The target is a thioredoxin from Bordetella, possibly one domain of the full protein, and the binder is a 79-residue minibinder.

Target sequence: MNRRTLLRSLCTLGGAAAAGAALASKAAGTPSPDPAAALLAQAYPDLEGRSQALSQWKGRPMLVNFWATWCAPCVKEMPELDALSRRYPRVQFVGLAIDTSPNVVKFVAKVPVSYPLLTAGMASIGLMRSLGNGPGGLPFTVVLAADGSIRKQILGPVDPSELDSVLAQLSG

Starting binder: MDFMDFFKDQLSEEELEELKKMYKEFVEELKKEGLYDGKNESLMPSFFEYLKNQLSDEDFKEVMEAFEKGVNKHLDKLQ

This is the structural model for those sequences.
Amino acid sequence: MNRRTLLRSLCTLGGAAAAGAALASKAAGTPSPDPAAALLAQAYPDLEGRSQALSQWKGRPMLVNFWATWCAPCVKEMPELDALSRRYPRVQFVGLAIDTSPNVVKFVAKVPVSYPLLTAGMASIGLMRSLGNGPGGLPFTVVLAADGSIRKQILGPVDPSELDSVLAQLSG
Amino acid sequence: MDFMDFFKDQLSEEELEELKKMYKEFVEELKKEGLYDGKNESLMPSFFEYLKNQLSDEDFKEVMEAFEKGVNKHLDKLQ
Repeated sequence: MNRRTLLRSLCTLGGAAAAGAALASKAAGTPSPDPAAALLAQAYPDLEGRSQALSQWKGRPMLVNFWATWCAPCVKEMPELDALSRRYPRVQFVGLAIDTSPNVVKFVAKVPVSYPLLTAGMASIGLMRSLGNGPGGLPFTVVLAADGSIRKQILGPVDPSELDSVLAQLSG
Repeated sequence: MDFMDFFKDQLSEEELEELKKMYKEFVEELKKEGLYDGKNESLMPSFFEYLKNQLSDEDFKEVMEAFEKGVNKHLDKLQ
């Protein structure tokens, strides 16, 4: 970031107005008739660089957690998510990192989880918004029933007791 | 708040203060539009999307590189 460019940005207040318009346009103008189907249609690299399609888990209840290594509330809740994933083996957990593969590899060497981690990257922000994440923030958790319908969307840290109840219902 | 810490050793104090000012303006715009209620999530993804629209491509690259360096340094400390 160039100091001269930042100082010039301070002098051009029109950027704030343009930013407001861009944010409003994205939030209002994202037509996604079935965001759960759009999510299940995605494929992302795993930590070995192999493409993994989310559709491989269609037919099972799923918990999809959008997270990042730099996101403190995301990493704080990961041990609870890992514990829940082991408690409910019929539910497929998937972590979609808004991050790079090298960062995630470094992170999991110290803080492992038992469920798949895929690197979705910044390109997935639009998808998160269509799933009900208006602010585009992390962590964001989407729980799908076995038929692919959205059962729960959680923006911000999960409540483990509430999530446990939802997962128990989905596991039958 | 928390993701700004990754910039501390990567940007000058002046650059960091400007970035924090832009973040405050971004958050206020989200609140005005009813898109954010101030709860416990990291807004870094949408803030960087906002920065991409506000900054030149060159300056946006510098911000992203500074962030990546800060994150990388943090992850090395976890070893």

The site spans the target's helical N-terminal region, the loop around Trp70, a helix carrying Lys106 and Phe107, and the surface near Ile125 and Pro135. All structures and outcomes here are computed, and none comes from an experiment. Each variant changes binder residues in the running best and is compared with it.

## Helices 2 and 4

What do Leu19Gln, Glu29Asp and Asp76Glu do to the starting design? They bring a predicted loss. Asp29 leaves the target's Leu23 for Ala16 and Ala17, while Gln19 only grazes the target. Asp76 had a salt bridge to the target's Lys106, which the longer glutamate fails to keep. Either shift could be responsible.

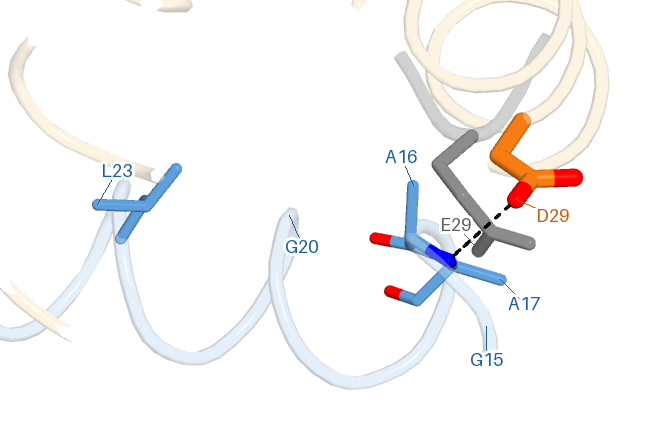
Glu29Asp near target Ala16, Ala17 and Leu23, with the old side chain gray, the new one orange and the target blue. Dashes in these pictures mark polar contacts in a single prediction; some don't hold up in repeat predictions, and the text doesn't count them.

## Both ends of the chain

How about Phe3Ile, Phe6Tyr and Leu78Phe? The prediction hardly moves. Ile3 and Tyr6 both rest on the target's Trp70, and Phe78 spreads over its Phe107, Lys110 and Val111. Phe78 also gives up a backbone hydrogen bond to Lys110, which may offset the extra packing.

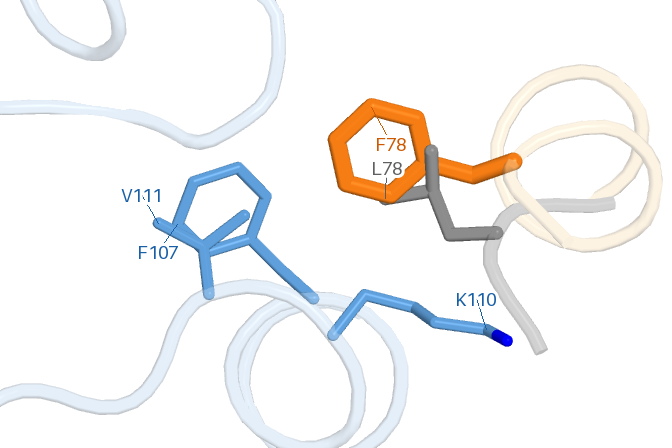
Leu78Phe with target Phe107, Lys110 and Val111.

## A loop proline and a new charge

What follows from Asp37Pro and Asn53Glu? A predicted gain, and this becomes the running best. Asp37 had no lasting contact, but proline lies against the target's Pro135 and Leu155 and may stiffen the binder's loop. In helix 3, Asn53 only brushed the target's Ala22, whereas Glu53 forms a salt bridge with its Lys26.

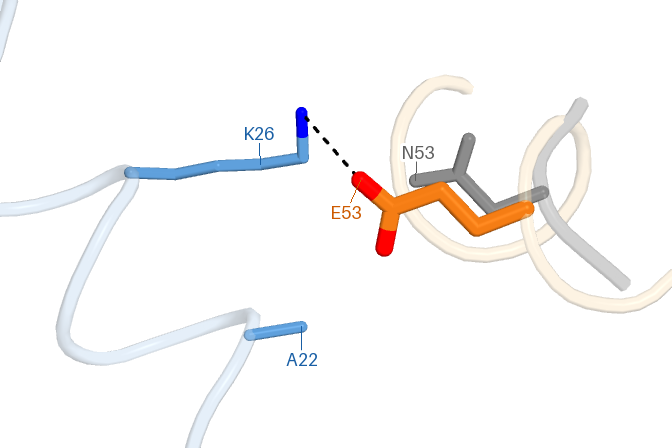
Asn53Glu with target Ala22 and Lys26.

## Aromatics on helix 2

Do Glu18Trp and Phe26Tyr make a difference? The predicted result is about level. Trp18 keeps the target's Leu10 but trades Leu7 for Ser9, and Tyr26 meets its Leu23 just as phenylalanine did. The added bulk seems to buy little.

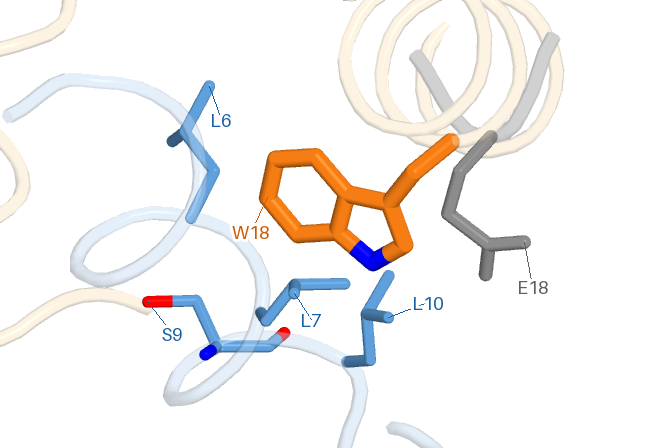
Glu18Trp with target Leu7, Ser9 and Leu10.

## Phenylalanines in helix 3

What happens with Glu49Phe and Tyr50Phe? The pair gives a predicted loss. Phe49 still touches the target's Ile125, but loses Lys26 and the salt bridge to Arg129. Phe50 holds the target's Leu23 and lets go of Ala19. An oily ring probably suits that basic patch poorly, though neither change is tested alone.

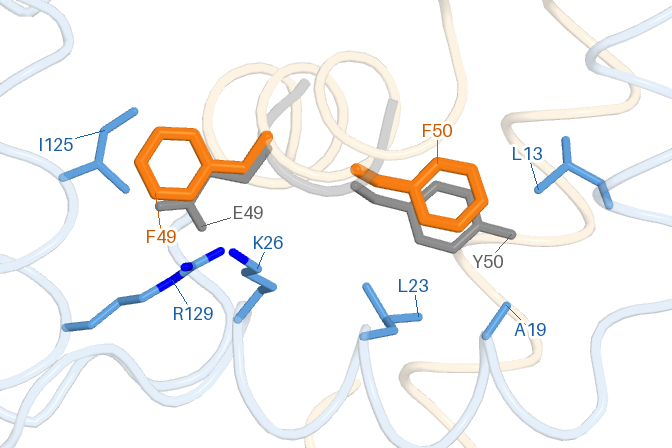
Glu49Phe and Tyr50Phe with target Ala19, Leu23, Lys26, Ile125 and Arg129.

## Further along helix 3

And if Glu53Asn comes with Gln54Lys? There is no clear predicted change. The salt bridge to the target's Lys26 disappears, and Lys54 skims the target as lightly as glutamine did. This suggests that the earlier gain owes more to Pro37 than to Glu53.

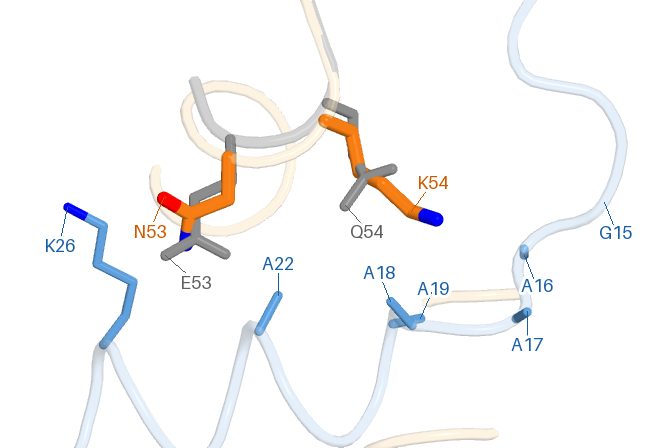
Gln54Lys and Glu53Asn with target Gly15, Ala16 and Lys26.

## The start of helix 3

How do Asn40Asp, Ser46Pro and Glu62Lys fare? They come out roughly even in the prediction. Pro46 replaces serine's hydrogen bonds to the target's Pro135 and Gly136 with packing on both, and proline generally fits well in a helix's first turn. Asp40 stays on the target's Pro157, while Lys62 loses its Met1.

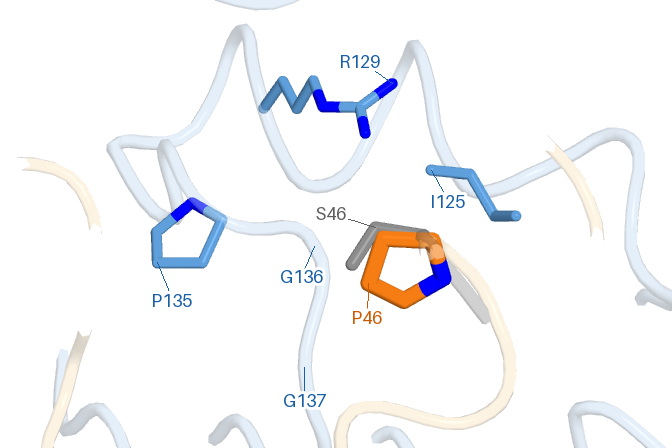
Ser46Pro with target Pro135 and Gly136.

## Tryptophan and glutamine

What comes of Ser12Trp and Leu75Gln? The predicted loss is large. Loop residue 12 goes from grazing the target's Arg3 to no stable contact. Leu75, in helix 4, sat among the target's Thr69, Asn103, Lys106 and Phe107. Glutamine stays there and adds hydrogen bonds, but these may not repay the cost of pulling a polar amide out of water.

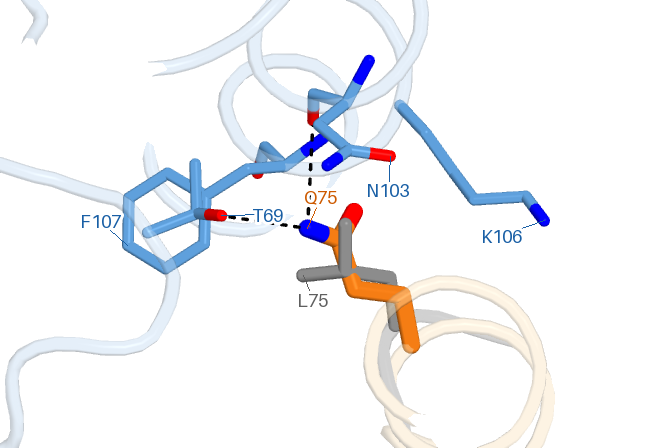
Leu75Gln with target Thr69, Asn103, Lys106 and Phe107.

## Around the target's Trp70

What if Phe6Tyr and Ser46Pro return alongside Glu68Gln? This time there is a predicted gain, and all three carry forward. Tyr6 now adds a hydrogen bond to the backbone of the target's Trp70, and Pro46 again packs against its Pro135 and Gly136. Glu68 lay near the target's like-charged Asp99, and glutamine removes that repulsion while still bonding to Asn103.

The first two changes appeared in variants that came out level, so charge relief is a tempting explanation, but the combination could matter too.

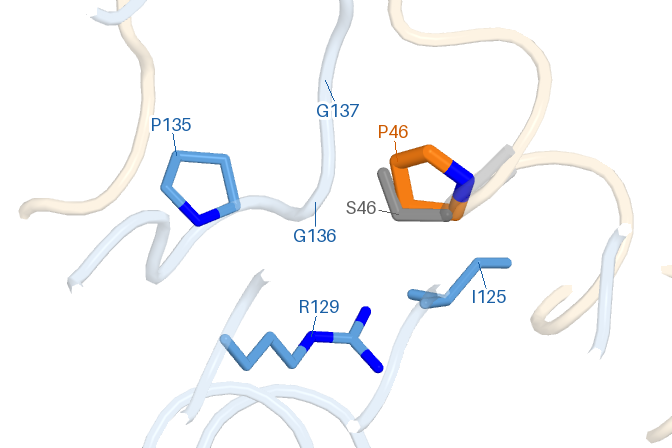
Ser46Pro with target Ile125, Pro135 and Gly136.

## Two aliphatic side chains

Where do Glu41Leu and Leu75Ile lead? To a predicted tie. Leu41, in the central loop, keeps the target's Leu155 and drops Gly156. Ile75 reproduces leucine's contacts, as a similarly sized hydrophobic residue might.

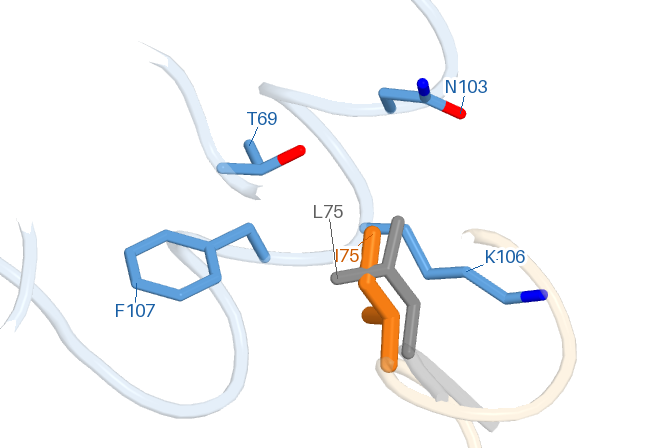
Leu75Ile with target Asn103, Lys106 and Phe107.

## Smaller side chains

What about Phe3Asp and Glu41Ala? The variant earns a predicted gain and becomes the running best. Phe3 had no persistent contact, and Asp3 only brushes the target's Trp70. Ala41 touches its Leu155 and Gly156 more lightly than glutamate did. The contacts do not explain this result.

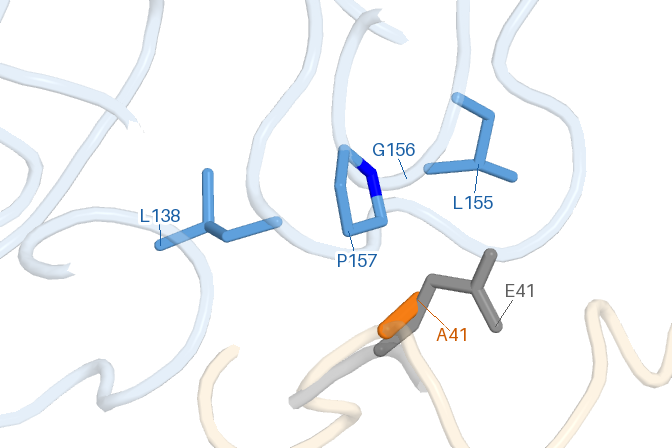
Glu41Ala with target Leu138, Leu155 and Gly156.

## Two lysines and a tyrosine

How does the binder take Tyr6Lys, Leu55Tyr and Leu75Lys? With a predicted loss. Lys6 gives up the packing and hydrogen bond at the target's Trp70. Lys75 bonds to the target's Thr69 but abandons Asn103, Lys106 and Phe107. Loop residue Tyr55 adds the target's Leu6 to its Leu10 contact, apparently too little to compensate.

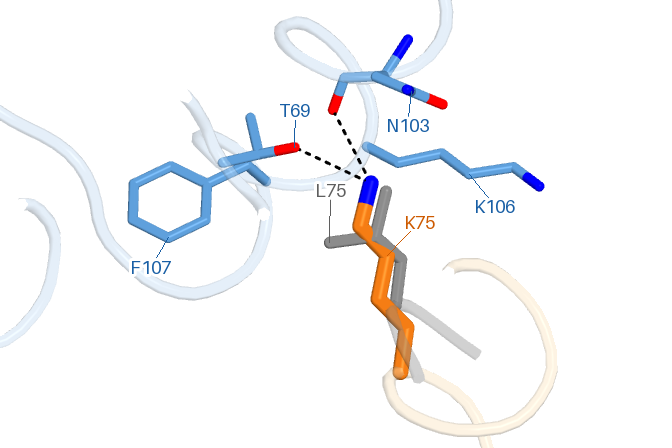
Leu75Lys with target Thr69, Asn103, Lys106 and Phe107.

## Methionine and isoleucine

Do Phe48Met and Leu75Ile shift anything? The prediction holds steady. Met48, in helix 3, covers the target's Met122 as the ring did. Ile75 again preserves leucine's contacts, here also reaching the target's Thr69 and Lys110.

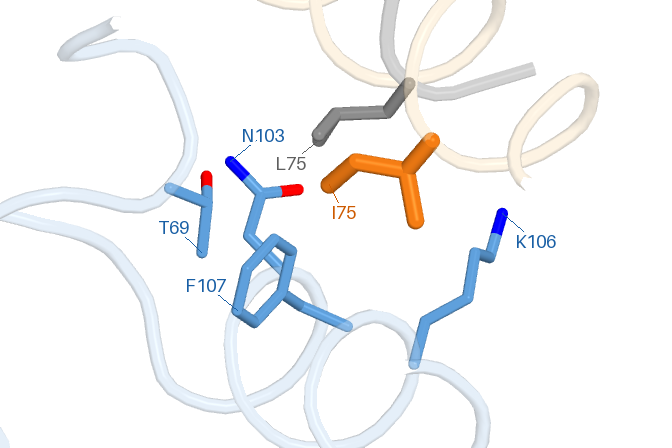
Leu75Ile with target Thr69, Asn103, Lys106 and Phe107.

## Moving a charge

What is the effect of Phe48Glu and Glu53Ile? Little is predicted to change. Even glutamate at 48 lies against the target's Met122, so a ring looks optional. Ile53 loses the bridge to the target's Lys26, again at no evident cost.

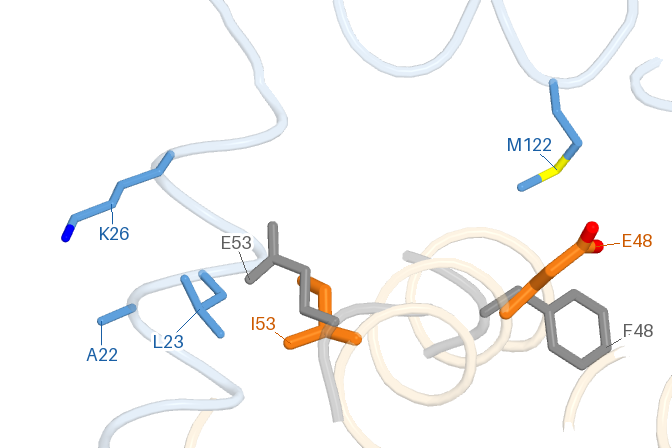
Glu53Ile and Phe48Glu with target Lys26 and Met122.

## Three glutamates

What do Glu29Ile, Glu49Gln and Glu53Asn add up to? Another predicted draw. Ile29 keeps the target's Gly20 but not Leu23, and Asn53 releases its Lys26. Gln49 stays on the target's Ile125 and meets Arg129 through a hydrogen bond instead of a salt bridge. Unlike phenylalanine, it still offers arginine a polar partner, which may be enough.

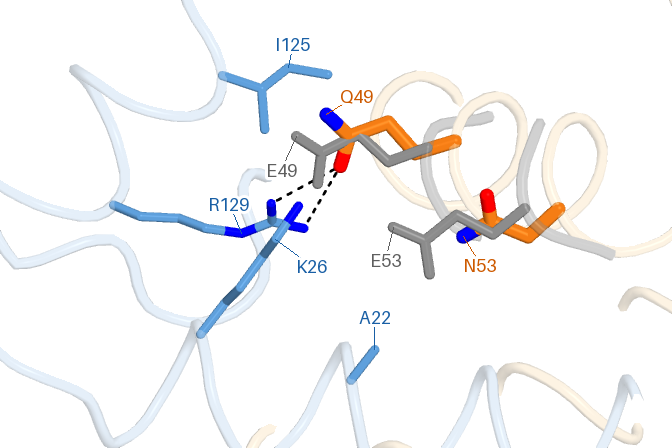
Glu49Gln and Glu53Asn with target Lys26, Ile125 and Arg129.

## One face of helix 4

How do Val71Lys and Leu75Met compare? They produce a predicted loss. Lys71 keeps valine's contact with the target's Trp70 and gains a salt bridge to Asp99. Met75 retains the target's Lys106 and Phe107 and reaches Thr69, but leaves Asn103. Both side chains are more flexible than those they replace, a possible cost, though the contacts give no clear cause.

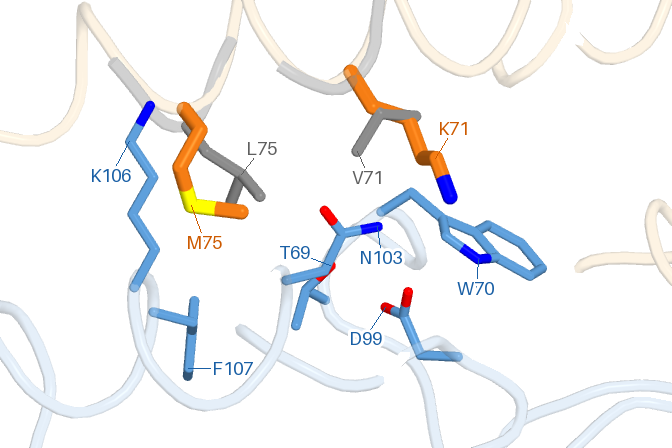
Leu75Met and Val71Lys with target Trp70, Asp99, Asn103, Lys106 and Phe107.

## What the target wants

The best design overall carries Phe3Asp, Phe6Tyr, Asp37Pro, Glu41Ala, Ser46Pro, Asn53Glu and Glu68Gln. It shows a large predicted gain over the start, and its interface is modelled with confidence.

Final binder: MDDMDYFKDQLSEEELEELKKMYKEFVEELKKEGLYPGKNASLMPPFFEYLKEQLSDEDFKEVMEAFQKGVNKHLDKLQ

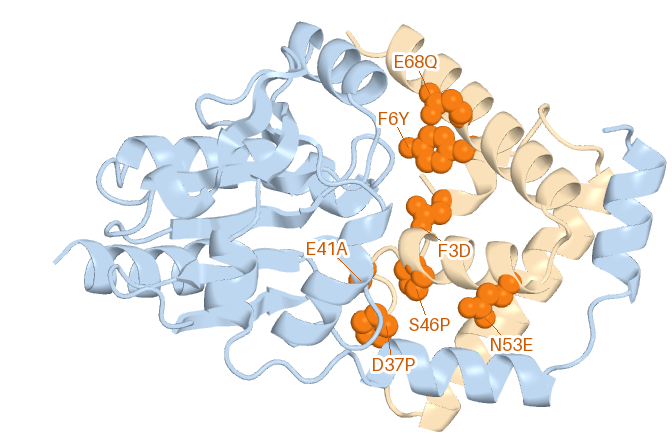
The final complex, with the target pale blue, the binder pale orange and side chains that differ from the start as orange spheres.

The predictions favor hydrophobic cover for the target's Trp70, supplied by binder Tyr6, Met44, Pro45, Phe67 and Val71. They favor prolines at binder positions 37 and 46 against the target's Pro135, leucine or isoleucine at 75 beside its Phe107, and glutamate or glutamine at 49 facing its Arg129. Neutral Gln68 near the target's Asp99 and small Ala41 near its Leu155 also belong to favored combinations, while binder positions 48 and 53 look tolerant.

They lean against a polar or charged residue at 75, lysine at 6 or 71, and phenylalanine at 49, although each was tried only alongside other changes. On this target, an extra hydrogen bond or salt bridge does not by itself promise a predicted gain.